Interviewer: What surface does this binder cover?

Designer: A mostly helical patch on a recombinase domain-containing protein from Paracoccaceae. One long target helix offers aromatic side chains flanked by charged ones, and beside it lie a shorter helix and several loops, including a hydrophobic stretch near the N-terminus. All structures and effects of sequence changes here are inferred by computation, not measured.

Interviewer: The target sequence is: MRPKYFAFYWTLPVPWVGFTSLPADVDVAAEISRTIRYQRDRVRRHVRDVGGTLLPQDEVVRLELRPDRGSAEVAEDFAGLLRRAEEERAMVAIMDFAGDTNWRRHGALVRHYEHPCCDRITLSQDEVHPDGINPYAHFQKWRERTEANTAGKSDHRVRILAAIGQAEGESIASRVRFLNASGLRTHSGKMWTADNLRKFLRVEPASR

The starting design, a 76-residue minibinder, is: MTLQEQLNAHVKITPEFIAEAKKKGYGNVTDEEFEEFFDKLSDVIDKYDEDNGPISEENLEKGFDIVERALHHAFF

Folding the sequences together gives this model.
Amino acid sequence: MRPKYFAFYWTLPVPWVGFTSLPADVDVAAEISRTIRYQRDRVRRHVRDVGGTLLPQDEVVRLELRPDRGSAEVAEDFAGLLRRAEEERAMVAIMDFAGDTNWRRHGALVRHYEHPCCDRITLSQDEVHPDGINPYAHFQKWRERTEANTAGKSDHRVRILAAIGQAEGESIASRVRFLNASGLRTHSGKMWTADNLRKFLRVEPASR
Amino acid sequence: MTLQEQLNAHVKITPEFIAEAKKKGYGNVTDEEFEEFFDKLSDVIDKYDEDNGPISEENLEKGFDIVERALHHAFF
């Protein structure tokens, strides 16, 4: 007997590029959302590969509108689909992006991933993206660099404030001369000026 | 004004990048063009830190979420 499948696809709005609504028809939604298209194509391939059946009317598409990704309505729709699958001796396929994509986890959906009728498809790090590029690799590199630079700014600030405390003059001009003569630079590697040192000192020191 | 509002007011880089990528075809975006895009975003964060003090971890995550959602929508 071939396993019967339901599918659950979801995505987030991107208001600043005009993406704020999603049609209920899965194929229309997949034309306007590459994320929905990817989920649809990946799930349909999976179901085909396991010899199951997935009808278009059994594919569900949702747009998560809450910023905290905790919509009770979206989670209840998924839970309802799981209950229907249990009654019909079917499975519900869903993609789990949370591993390698940094796609913010949907905390309420995740609670249902251990349901016996949930067939969870995890995105592989080796997955070839459409068009042969991997924008996530670039994003991850930038994220790591930005986090490291942010941590480095705190240490840099401590060093600059300590050096200013050793300067013999209190004027902005004497502090600028001392920092530059000492080989100390701004965090971006530039020479100090009266203007950028004033801005630097105006910022309230972090409590740690 | 929130950090989110300040970033949105100072940066139109992400929608402009996505619009240019759509116009030329997403598969024609080069690694160098991605690096330039992310360098521009880094400049926005550096400017914010210089003007307002160190960005909090919470607000940095909000910025990452904005960019990630747009890239998911456009490329993935």

How do they fit together?

Designer: The binder's second and third helices lie against the target's H138, F139 and W142, with salt bridges to its R143, R145 and K153. The end of the third helix reaches toward the target's R34 and its loop around W16. Each trial makes one replacement in the parent, meaning the best design so far.

Interviewer: The first trial is A74D, near the end of the third helix. What happens?

Designer: The modelled interface deteriorates sharply. In the parent, A74 hydrogen-bonds through its backbone to the target's R34. Aspartate next to an arginine might look attractive, but the variant has no reliable binding pose. Perhaps the site has little room for a charged group, and aspartate is also a poorer helix former than alanine.

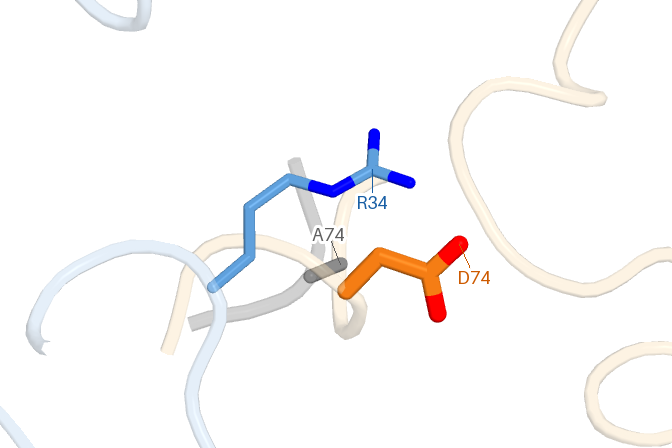
A74D beside the target's R34, with the old side chain gray, the new one orange and target residues blue. Only one of the repeated predictions is pictured each time, with dashes for its possible hydrogen bonds; only those that persist from model to model count as bonds in the text.

Interviewer: What about F76V, at the binder's last residue?

Designer: It is predicted to be very harmful. The parent's F76 rests among the target's Y38, F97, H129 and Y136, and with valine the binder finds no convincing placement. Valine is hydrophobic but short, so it probably cannot span this aromatic pocket.

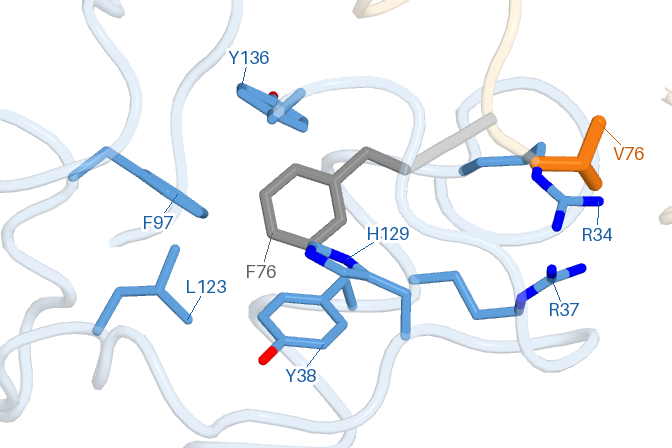
F76V laid onto the parent's pose, with target residues including Y38, F97, H129 and Y136.

Interviewer: And F76R at the same position?

Designer: The modelled interface deteriorates, though less severely. The pose shifts, and arginine leaves the aromatic pocket to lie against the target's F19 and hydrogen-bond to the backbone of its I32. The residue's own backbone bonds to the target's S33, R34 and T35. Meanwhile the binder's D65 loses a salt bridge, I66 loses the target's W16, and the binder's R69 loses the target's L12. The new polar contacts apparently do not repay those losses and the missing ring.

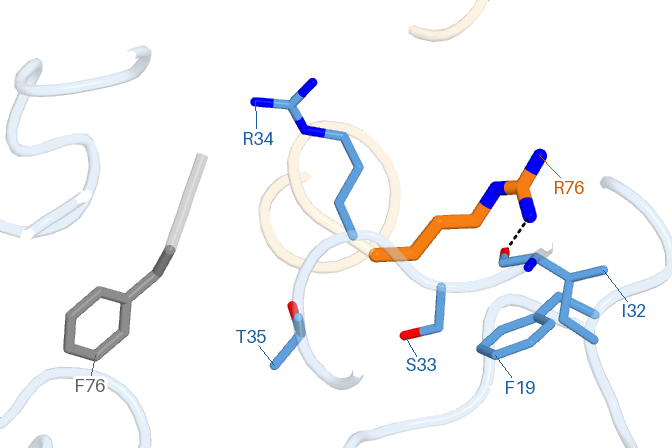
F76R with the old binder laid onto the new pose, showing the target's F19, I32, S33, R34 and T35.

Interviewer: How does F37L, in the second helix, fare?

Designer: Very badly in the prediction. F37 has no persistent contact with the target, yet leucine leaves the complex without a dependable pose. The contacts don't explain this. One possibility is that the ring supports the binder's own fold.

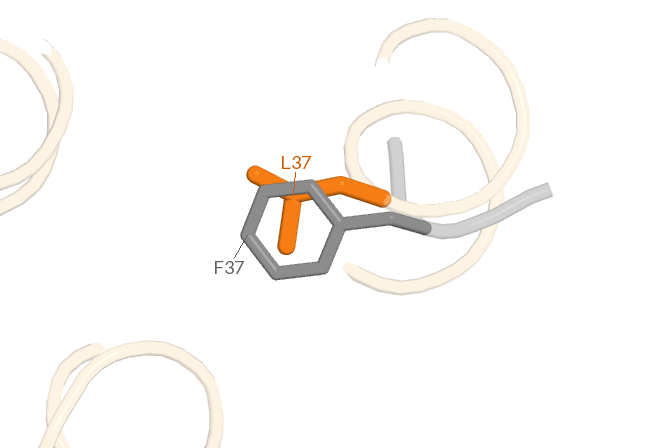
F37L laid onto the parent's pose, with no target residue near enough to draw.

Interviewer: Next is S42V, further along that helix.

Designer: That replacement is predicted to be severely harmful. S42 hydrogen-bonds to the target's W142, and no trustworthy pose emerges with valine. Valine has no hydroxyl and adds a branch close to the backbone, so either the missing bond or crowding could be responsible.

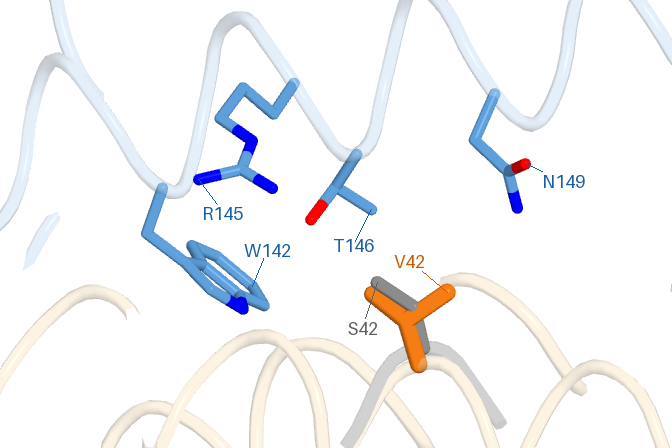
S42V with the target's W142, R145, T146 and N149.

Interviewer: What does L60F do in the third helix?

Designer: It causes a large deterioration of the modelled interface. L60 lies against the target's E147, whereas the phenylalanine variant has no well-defined placement. A rigid ring may be too bulky where these helices meet.

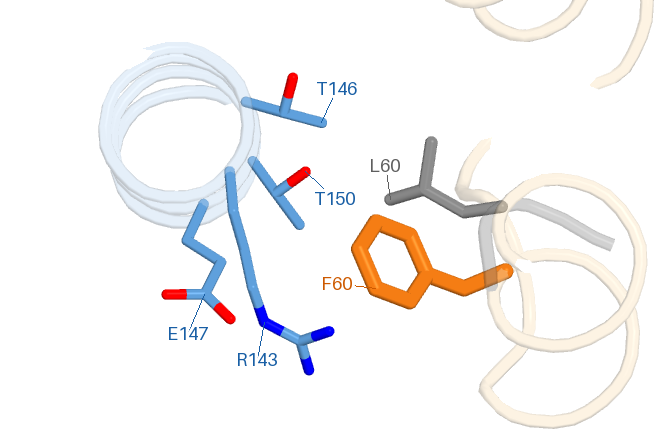
L60F with the target's R143, T146, E147 and T150.

Interviewer: And F38L, in the middle of the second helix?

Designer: The predicted harm is large. F38 touches the target's H138, F139 and W142 together, and its backbone hydrogen-bonds to W142. With leucine, the prediction cannot settle on a pose. A broad, flat ring probably fits among those three aromatic side chains in a way that a smaller, branched group cannot.

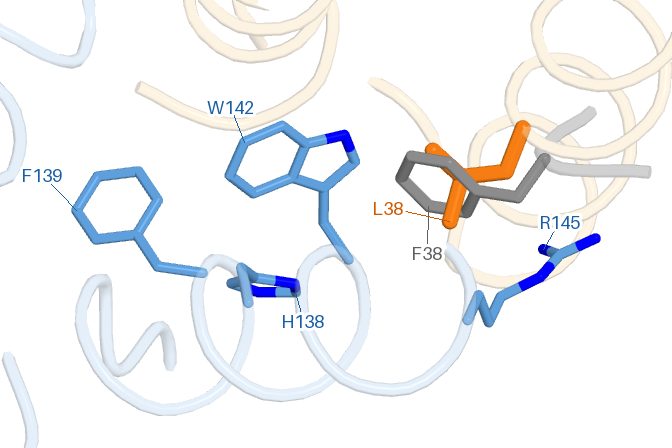
F38L with the target's H138, F139, W142 and R145.

Interviewer: What comes of P15K, in the first helix?

Designer: The modelled interface improves. Proline touches the target's V17, while lysine lies along its W16 and hydrogen-bonds to that residue's backbone. Elsewhere, the binder's P54 gains contact with the target's K153 and S154, and the binder's I45 and V67 lose contact with W142. Lysine's reach and ability to donate a hydrogen bond plausibly suit the exposed loop, although removing proline may also relax the helix. P15K is carried forward into the parent.

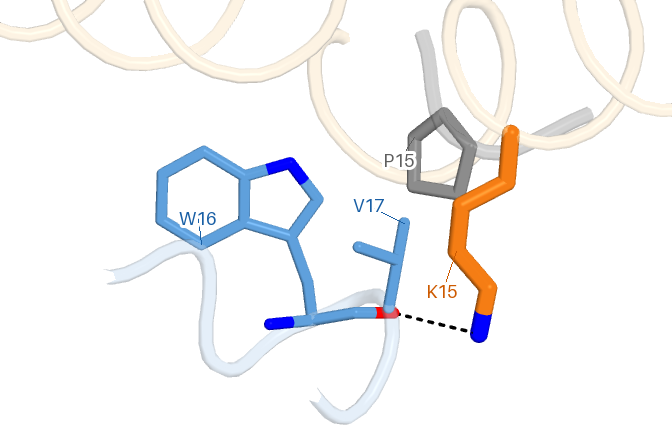
P15K with the target's W16 and V17.

Interviewer: What about H73F, late in the third helix?

Designer: It is predicted to be harmless, with no real gain. Histidine touches the target's V14 and F19, and phenylalanine keeps both and adds V17. Either ring seems adequate for this hydrophobic patch, and the parent retains histidine.

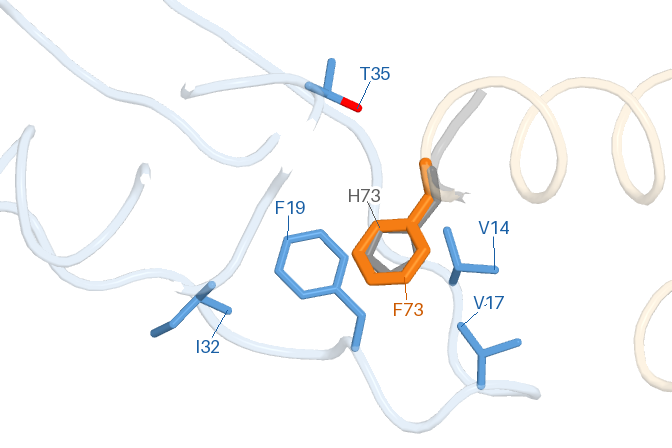
H73F with target residues including V14, V17 and F19.

Interviewer: How about L41M, in the second helix?

Designer: The modelled interface holds steady. Both side chains rest on the target's W142, and the binder's V67 regains its contact there. Methionine is hydrophobic and similar in size, so it probably does the same job. Leucine stays.

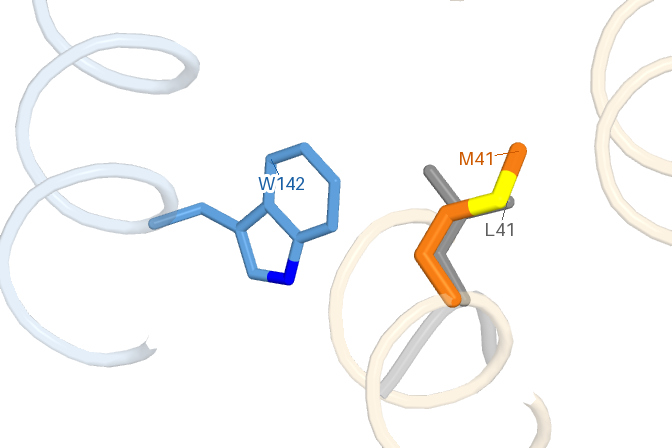
L41M with the target's W142.

Interviewer: Now E68A, in the middle of the third helix.

Designer: That comes out neutral in the prediction. Glutamate lies against the target's W103 and F139 and hydrogen-bonds to the backbone of its R104. Alanine keeps both aromatic contacts but loses the bond, and the binder's P54 loses a contact with the target's R157. The hydrogen bond appears dispensable, perhaps because water competes for it. The parent is unchanged.

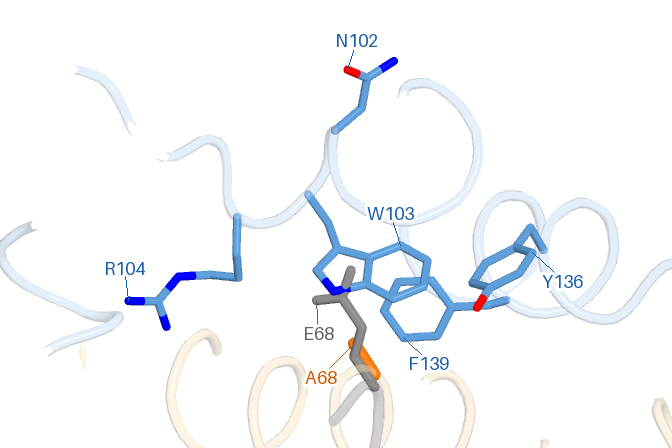
E68A with target residues including W103, R104 and F139.

Interviewer: And F34L, early in the second helix?

Designer: The modelled interface is about as good as before. Leucine meets the same target residues as phenylalanine: I133, P135 and H138. The binder's F76 also gains a backbone hydrogen bond with the target's T35 and a contact with N134. Unlike position 38, this site seems satisfied by hydrophobic bulk without a ring. The replacement is not kept.

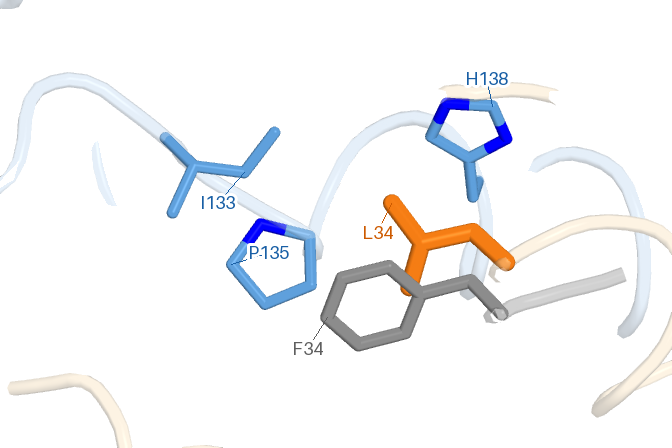
F34L with the target's I133, P135 and H138.

Interviewer: What is the outcome of A70L, in the third helix?

Designer: It is predicted to be helpful. Alanine touches only the target's W16, while leucine reaches V14 as well. The binder's K15 no longer lies against W16, and P54 loses its contact with the target's R157. Leucine likely fills space beside the loop and buries more hydrophobic surface while suiting the helix. A70L joins P15K in the parent.

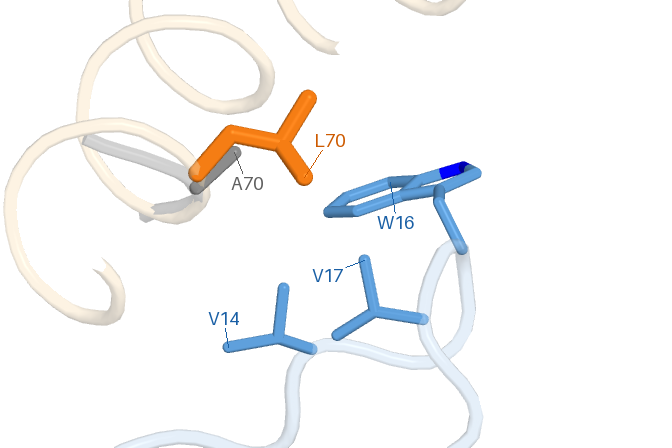
A70L with the target's V14, W16 and V17.

Interviewer: What happens with P54Q, in the loop between the second and third helices?

Designer: The modelled interface deteriorates greatly. P54 sits against the target's K153, and the glutamine variant lacks a credible pose. One contact hardly explains so large an effect. Proline's rigidity may help hold the loop, and with it the two helices, in position.

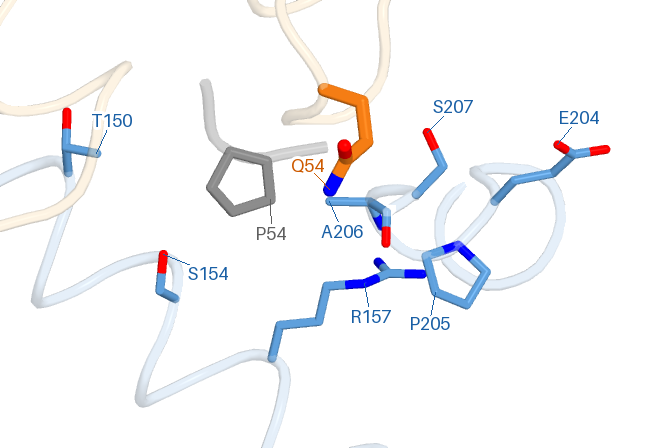
P54Q laid onto the parent's pose, with target residues including T150, S154 and R157.

Interviewer: What does F38Y give in the second helix?

Designer: Essentially no change in the modelled interface. Tyrosine keeps the contacts with the target's H138, F139 and W142. A hydrogen bond to the backbone of F139 appears, the one to W142 disappears, and the binder's F76 loses touch with the target's H129. Set beside the leucine result, this suggests that the ring is what matters and the hydroxyl is optional. Phenylalanine remains.

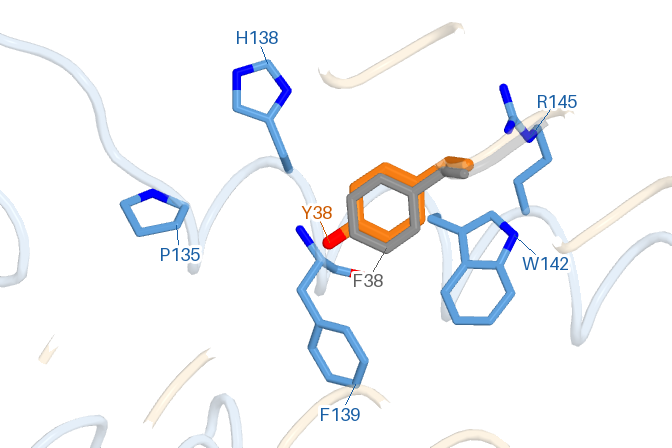
F38Y with target residues including H138, F139 and W142.

Interviewer: And E68I in the third helix?

Designer: Harmless, according to the prediction, but no better. Isoleucine gives up glutamate's contact and hydrogen bond with the target's R104, keeps W103 and F139, and adds Y136. The binder's K15 picks up the target's V17, and F76 picks up Y136. Since glutamate, alanine and isoleucine perform alike, neither charge nor size seems decisive here. The parent keeps glutamate.

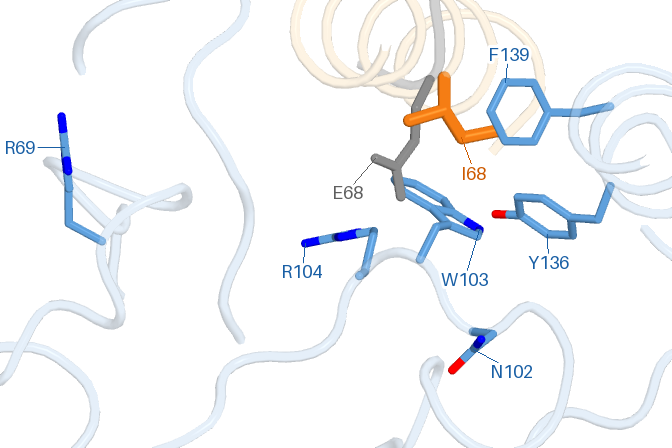
E68I with target residues including W103, R104, Y136 and F139.

Interviewer: How does L71A turn out, in the same helix?

Designer: It is predicted to do serious harm. L71 only grazes the target's W103 and F139, yet with alanine no reliable pose is found. Such light contacts don't account for that. Leucine may brace the neighboring interface side chains or the binder's core, so it stays.

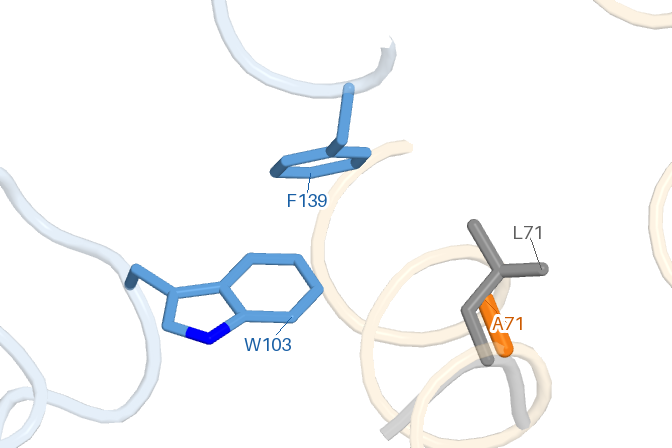
L71A laid onto the parent's pose, with the target's W103 and F139.

Interviewer: Which design is best overall?

Designer: The one carrying P15K and A70L. Its modelled interface is far better than the starting design's and is predicted with confidence. Its sequence is: MTLQEQLNAHVKITKEFIAEAKKKGYGNVTDEEFEEFFDKLSDVIDKYDEDNGPISEENLEKGFDIVERLLHHAFF

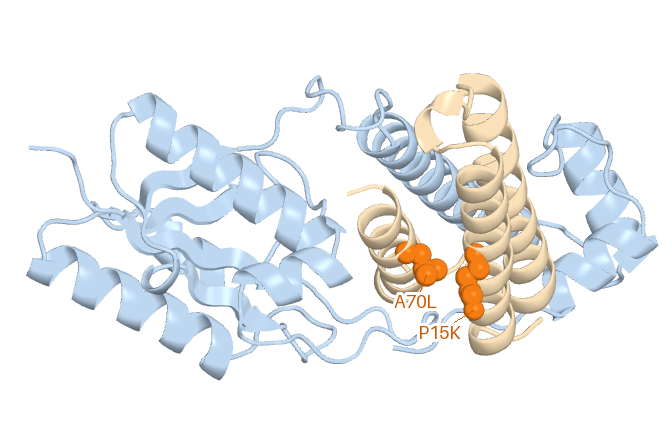
The whole final complex, with the target pale blue, the binder pale orange and the side chains that differ from the start as orange spheres.

Interviewer: So what does this target want from a binder?

Designer: The predictions favor an aromatic ring at binder position 38, against the target's H138, F139 and W142, and a small polar serine at 42 to bond with W142. They favor phenylalanine at 76, near the target's Y38. Both gains come at the target's loop around V14 and W16, where lysine at binder position 15 reaches the backbone and leucine at 70 covers hydrophobic surface. Salt bridges to the target's K141, R143, R145 and K153 border the modelled interface, though no trial tests them directly.

There is latitude at binder positions 34 and 41 for another sizeable hydrophobic residue, at 73 for either ring tried, and at 68 for quite different side chains. The predictions argue against aspartate at 74, valine at 42, a ring at 60, leucine at 38, and valine or arginine at 76. They also favor keeping the binder's F37, P54 and L71, which touch the target little or not at all but may hold the binding surface in shape.